# A helical minibinder against an Aquimarina immunity protein

The starting design is a 71-residue helical minibinder that lies across the strands and neighbouring loops of its target, an Immunity protein 52 domain-containing protein from unclassified Aquimarina. Every structure and every effect on binding described here comes from computation, not from experiment.

Target sequence: MANTITQINVIWKGRKQTLKECTESFLIFLERLKLYDPCFSTWYETGDSRKKGLENKLVYEYNYIKNKFCSNCKDNDYPKYDFDIRFWNGGLKDSLSYGISASLGGDGRIGNSICNLTFPYEGEIYEHYRIQENWEQLLELFIDHWQPDQYRDFNDQLVEL

Starting design: MFKRLERVMRPFDPQFIRFIDLLSRGDTDVLFSLRNRELDEIIDELDEIELSPEELFMYNLMVAERARRRQ

Structure prediction before any mutation:
């Protein structure tokens, strides 16, 4: 029986990067992802509720992305975590929702860097990407951009590169 | 089955309800999508409450994943 797909997940050991470097890289990645498949072109912020998230559409601009990385740091005295960010597609129901997230620029002390795309578990996007060749092609985009040390394969098993 | 976990996770992302749905279907691999901050904060919240056997299983997977990321 074929497994259901969950995600694309690429992982690398800490590569200390500035906020500027993380912002530039993530913005370029989002543009590449949008060009790859239009279903990845429209993103919304997360929030306390679905309604609040849907009020705030991702803008493909440097200062917008930079500010989103900064707004995830609660402690102005000392940043505890790497630069992290998360968006979602604004799906009408949970089963149609998918998301893009990243934890970037840390030195590895609190954990690896990651970039992750979670898939919906029903609908056209799910049916397309549960086909392994389509999933692997999308994984190649993630690997080309991020040059990770590891990724989760089609069965969510960790693979060294 | 994971109502306490849902209450802990909900403030972080309205999409976390789909994580609970996927977990209840047996798809524990969805936890790999959590950011380092989310993983750490969720574990800290769960430390404060009594967990069912199913919730404890997920808690232990999250602790193991956090440890893996710190290697």

The binder's helix 3 makes backbone hydrogen bonds to target Q7, N9 and R86. Just beyond it, binder R35 and R37 form salt bridges with target D84, and binder E38 forms one with target R86. Helix 2 rests against target D94 and Y121, while helix 5 reaches target N112 and R152. Each variant is made from the running best and compared with it.

## The outer helices

Binder F12, in helix 1, only grazes target T46. Does F12M tend to improve or spoil predicted binding?

It seems to do neither. The methionine brushes target G47 instead, and binder P14 loses its contact with target S49. Neither hydrophobic side chain has much hold on the target, which probably explains the indifference. The starting design remains the running best.

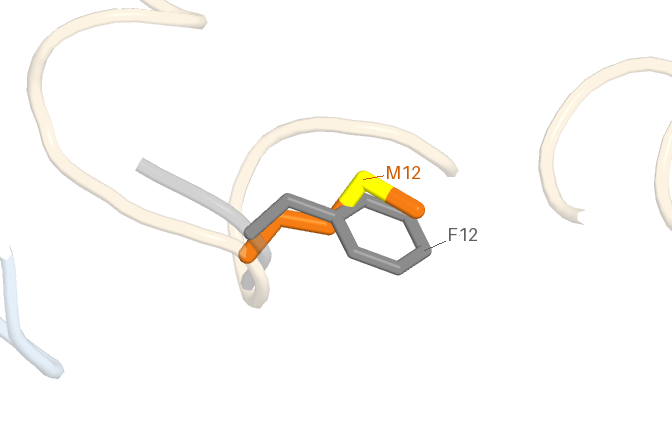
F12M, with the old side chain gray and the new one orange; target residues, blue in close-ups, are too distant to be drawn here. Dashes in these pictures mark polar contacts in a single prediction; the text goes by what most predictions agree on, which may be fewer bonds.

Binder R70, in helix 5, lightly touches the target loop at R109, I110 and G111. How would you characterise the impact of R70Q on the bound state?

The modelled bound state is destabilised, and the variant cannot be placed on the target with confidence. Arginine's reach or charge may matter, but such faint contacts do not explain the loss. R70 stays.

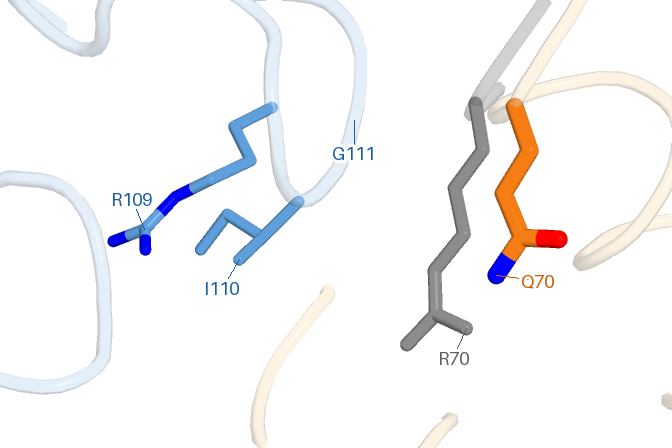
R70Q, laid onto the earlier design's pose, beside target R109, I110 and G111.

## The central loop and helix 2

Binder R35, in the loop between helices 3 and 4, lies against target D84, I85 and S101, pairing with D84 but sitting near the positive R86. Is binding better after R35W, or not?

It is predicted to be far worse, and the mutation is dropped. No reliable bound arrangement emerges. A plausible reason is that the broad, rigid tryptophan ring cannot fit against these strands while satisfying target D84.

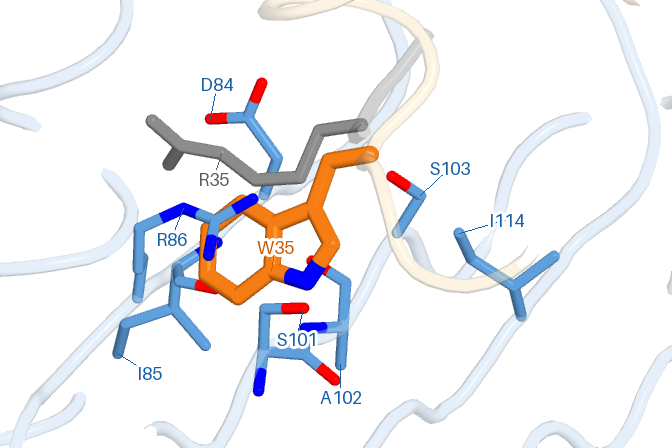
R35W, superimposed on the earlier design's pose, with target residues including D84, I85, R86 and S101.

Binder I17, in helix 2, rests against target D94. Could you tell me whether I17E tends to improve or spoil binding?

It tends to improve predicted binding, and this variant becomes the running best. E17 still touches target D94 and adds a backbone hydrogen bond to it, despite their like charges. The whole binder shifts: its R10 gains a salt bridge with target D94, though it also nears the positive target R50, and its P11 gains a backbone hydrogen bond to target T46. Binder D13 gives up its contacts with target T46 and R86. Since neighbouring acids should repel, the benefit probably comes from the new pose as a whole.

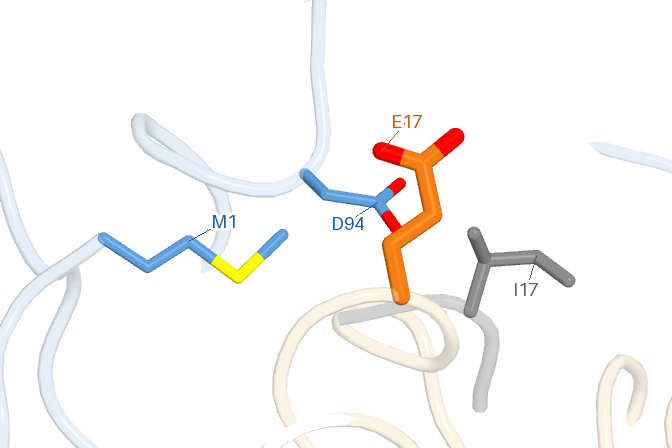
I17E with target M1 and D94.

In the shifted pose, binder R35 touches target D84, A102 and I114, hydrogen-bonds to S101 and remains near R86. What does R35T do to the bound state?

The computed bound state is greatly stabilised, making I17E/R35T the running best. T35 hydrogen-bonds to target D84 and nestles against D84 and A102. Its neighbours gain hydrogen bonds too: binder F32 and S33 make backbone bonds to target N9 and S101 respectively, and binder N36 bonds to target D82. Binder R37 and D40 let go of target Y81.

A small polar side chain probably lets this segment settle onto the strands, while removing a positive charge beside target R86. A shortage of room would also account for the result with tryptophan.

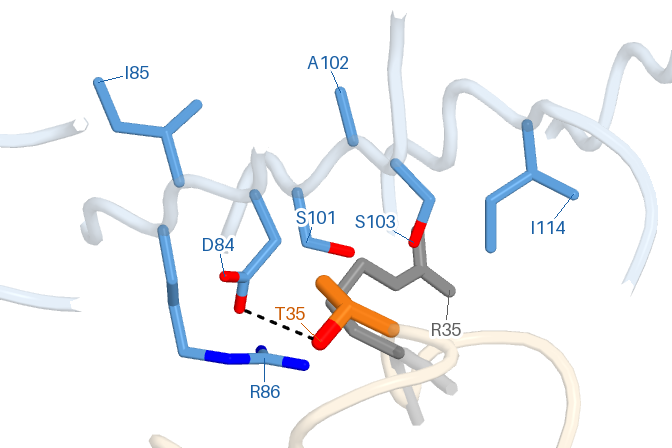
R35T among target residues including D84, R86, S101 and A102.

## Helix 2 and the loop before it

Binder L22 now sits against target N3. Is binding better after L22R?

No, the prediction is worse. The arginine finds no lasting partner, and contacts between binder R18 and target T4, and between binder V30 and target I5, disappear. Leucine may help seat the target's N-terminal stretch in a way that a long, charged side chain cannot. L22 is kept.

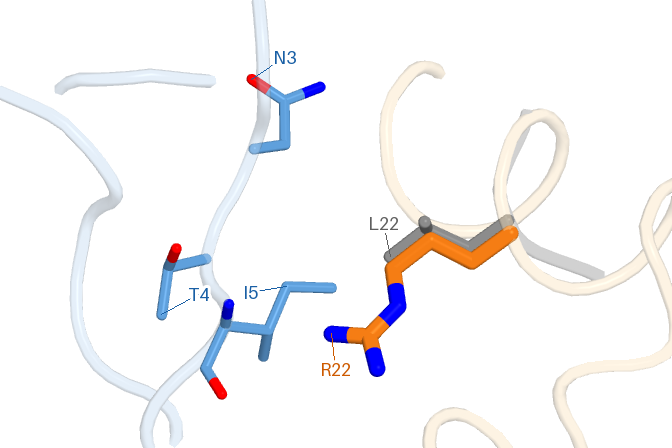
L22R beside target N3, T4 and I5.

Binder R18 hydrogen-bonds to the backbone of target T4 and leans on target Y121. Would R18A tend to help or harm binding?

By prediction it does neither, so the running best stands. The alanine touches target I5 and Y121, while binder Q15 trades its contact with target Y121 for a hydrogen bond to target T118. These new contacts may make up for what the arginine supplied.

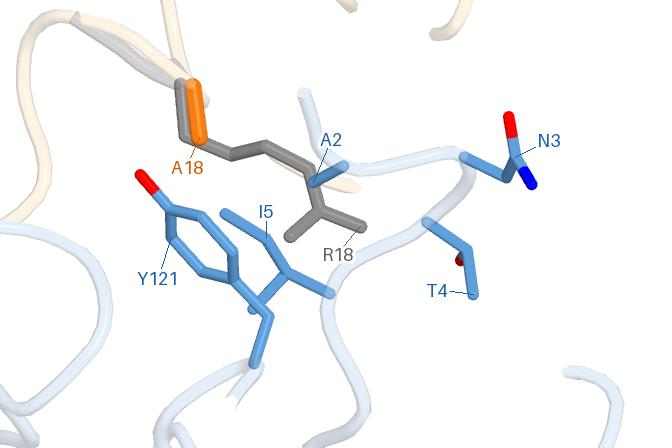
R18A with target Y121 and the stretch from A2 to I5.

Binder Q15 hydrogen-bonds to the backbones of target S97 and F119 and lies against S97 and Y121. How would you describe the effect of Q15N on the bound state?

It is destabilised in the model, and Q15 stays. Asparagine keeps the contacts with target S97 and bonds to the backbone of D94, but no longer reaches F119 or Y121. The same amide on a chain one carbon shorter seems unable to span the two target loops.

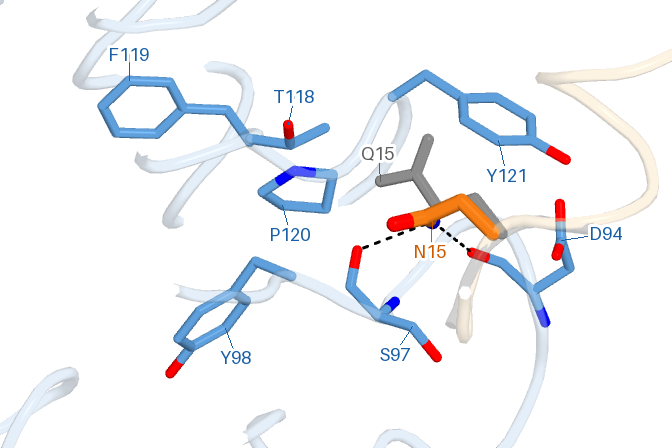
Q15N with target residues including D94, S97, F119 and Y121.

Binder L22, against target N3, can also be exchanged for an aromatic residue. Is binding better after L22W, or not?

Predicted binding is far worse, so leucine remains. The tryptophan lies against target T6 instead. Binder R18 switches its hydrogen bond from the backbone of target T4 to that of F119, and binder Q15 loses touch with target Y121. Both replacements at position 22 are larger than leucine and both break the bond to T4, suggesting that this spot suits a compact side chain.

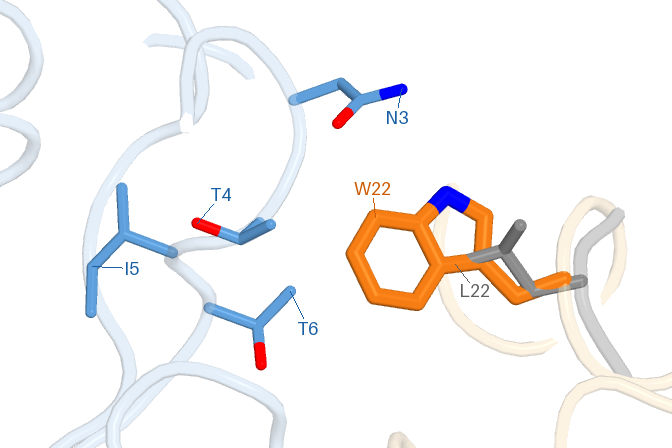
L22W alongside target N3, T4, I5 and T6.

## The flanks at target R152 and T46

Binder F32, in helix 3, rests on target Q7 and R152 and makes a backbone hydrogen bond to target N9. Does F32M tend to improve binding or spoil it?

It seems to do neither in the prediction, and is not carried forward. Methionine touches target N9 and R152, although the backbone bond is gone. A flexible hydrophobic chain apparently covers this patch about as well as the ring.

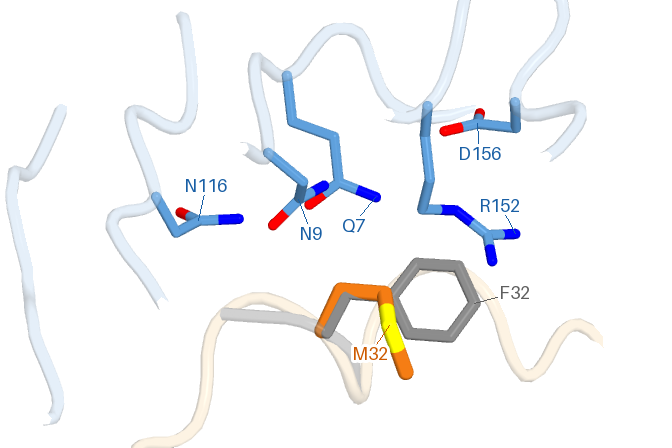
F32M with target residues including Q7, N9 and R152.

Binder P11, in helix 1, makes a backbone hydrogen bond to target T46 and touches target G47. What is the impact of P11K on the bound state?

Its computed stability is essentially unaltered, and P11 stays. Lysine keeps the bond to target T46 and touches D48 without forming a salt bridge. The preserved bond involves backbone, which may be why the side chain matters little.

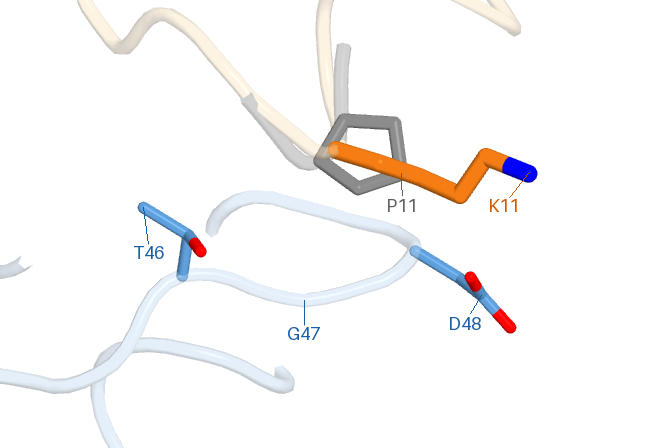
P11K beside target T46, G47 and D48.

Binder R68, in helix 5, sits close to another positive residue, target R152. Is binding better after R68E?

Not better: predicted binding is about the same, and the running best is unchanged. The like-charge pairing disappears, but the glutamate makes no stable contact, and binder F32 loses its backbone bond to target N9. Reversing a charge does not by itself create a salt bridge.

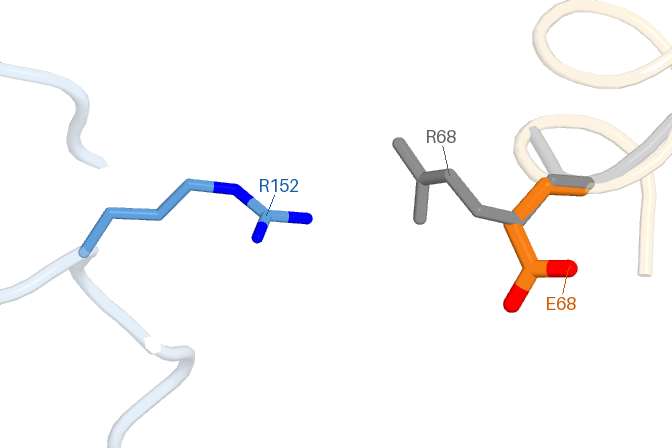
R68E and target R152.

Would R68Q, which puts a neutral amide in place of that same arginine near target R152, tend to improve or spoil binding?

Neither, according to the prediction, so R68 remains. Glutamine also fails to engage the target, and the bond from binder F32 to target N9 is again lost. Together, the two variants suggest that the repulsion is mild, or that relieving it is offset by losses elsewhere.

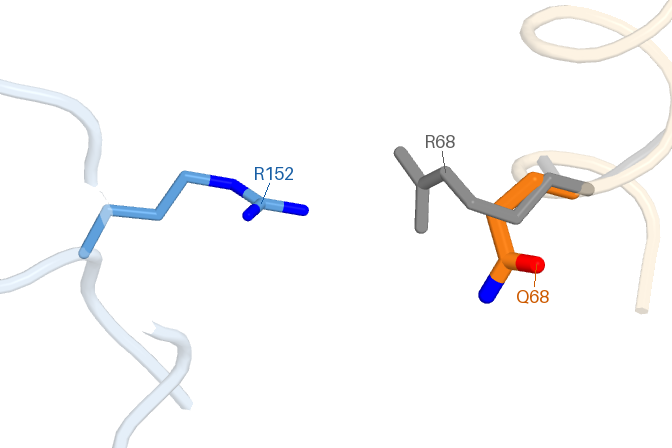
R68Q and target R152.

## Helices 3 and 4 along the strands

Binder E38 lies against target R86 and forms a salt bridge with it, though it is also near the acidic target D84. How would you characterise the impact of E38R on the bound state?

The modelled bound state is strongly destabilised, and E38 is kept. The arginine has no settled contact, and backbone hydrogen bonds from binder S33 to target R86 and from binder P11 to target T46 are lost. Replacing R86's acidic partner with a positive charge probably unsettles the surrounding interface, and target D84 provides no substitute pairing.

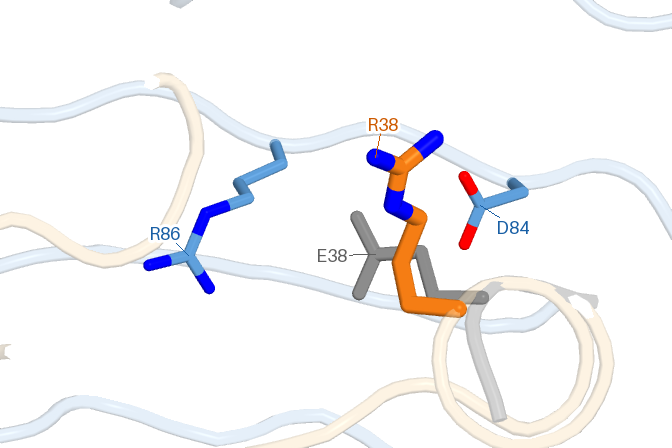
E38R with target D84 and R86.

Binder D29 makes a backbone hydrogen bond to target Q7 and touches target D156, a like charge. Is binding better after D29Y, or not?

It is predicted to be worse, so D29 stays. Tyrosine keeps the bond to target Q7 but loses the contact with D156. Elsewhere, binder T35 comes away from target A102, while binder R37 and D40 return to target Y81. The bulky ring may disturb the binder's seating enough to outweigh any relief of repulsion.

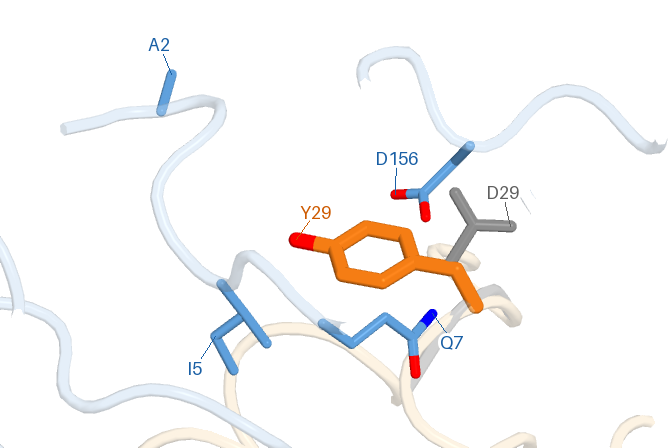
D29Y with target A2, I5, Q7 and D156.

Binder N36 hydrogen-bonds to target D82 and the backbone of N112, makes a backbone bond to S103, and fits against I110 and G111. Could you tell me whether N36W tends to improve or spoil binding?

It tends to spoil predicted binding, and is not adopted. Tryptophan lies against target Y81 and I110 but makes none of those hydrogen bonds. The added hydrophobic surface apparently cannot repay the loss of a polar network.

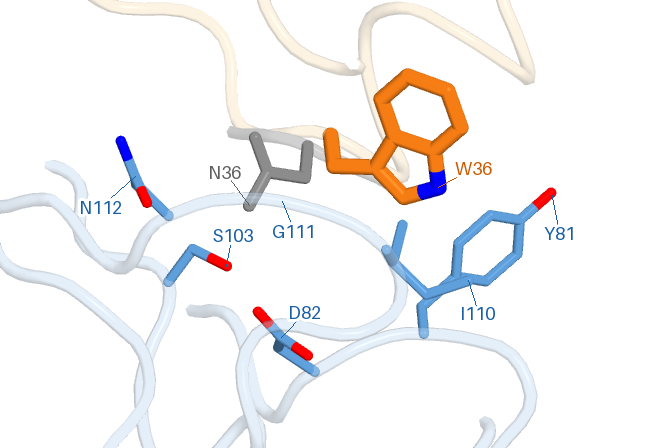
N36W among target residues including Y81, D82, I110 and N112.

## The whole interface

The best design overall is I17E/R35T, which is predicted to bind far better than the starting design and has a confidently modelled interface.

Final design: MFKRLERVMRPFDPQFERFIDLLSRGDTDVLFSLTNRELDEIIDELDEIELSPEELFMYNLMVAERARRRQ

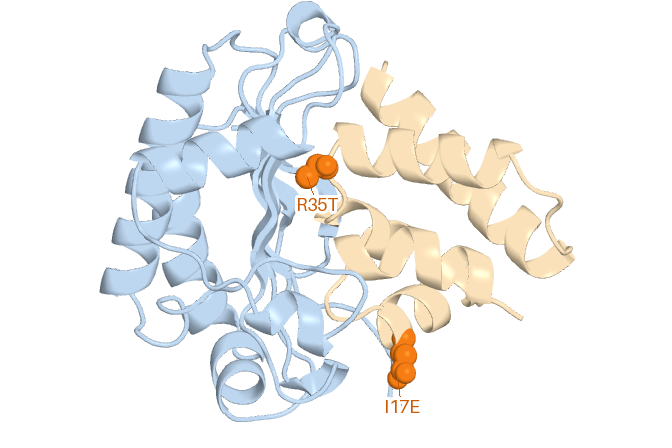
The final complex, with the target pale blue, the binder pale orange and the side chains changed by I17E/R35T as orange spheres.

What does this target want from a binder?

The predictions favour a close, polar fit against the target around D82, D84 and R86. On the binder, that means a small hydrogen-bonding residue such as threonine at 35, asparagine at 36, and an acid at 38 to pair with target R86. On the other side of the interface, they favour the reach of glutamine at 15, a compact leucine at 22, and glutamate at 17, whose benefit comes with a shifted pose. Binder D29 and R70 are also preferred to the replacements tried, for less clear reasons.

Binder positions 11, 12, 18, 32 and 68 tolerate the mutations tried without predicted gain. The predictions argue against large aromatic residues at 22, 29, 35 and 36, against arginine at 22, 35 and 38, and against shortening the amide at 15. They also caution against treating every like-charge pair as a defect, since removing one does not reliably improve computed binding.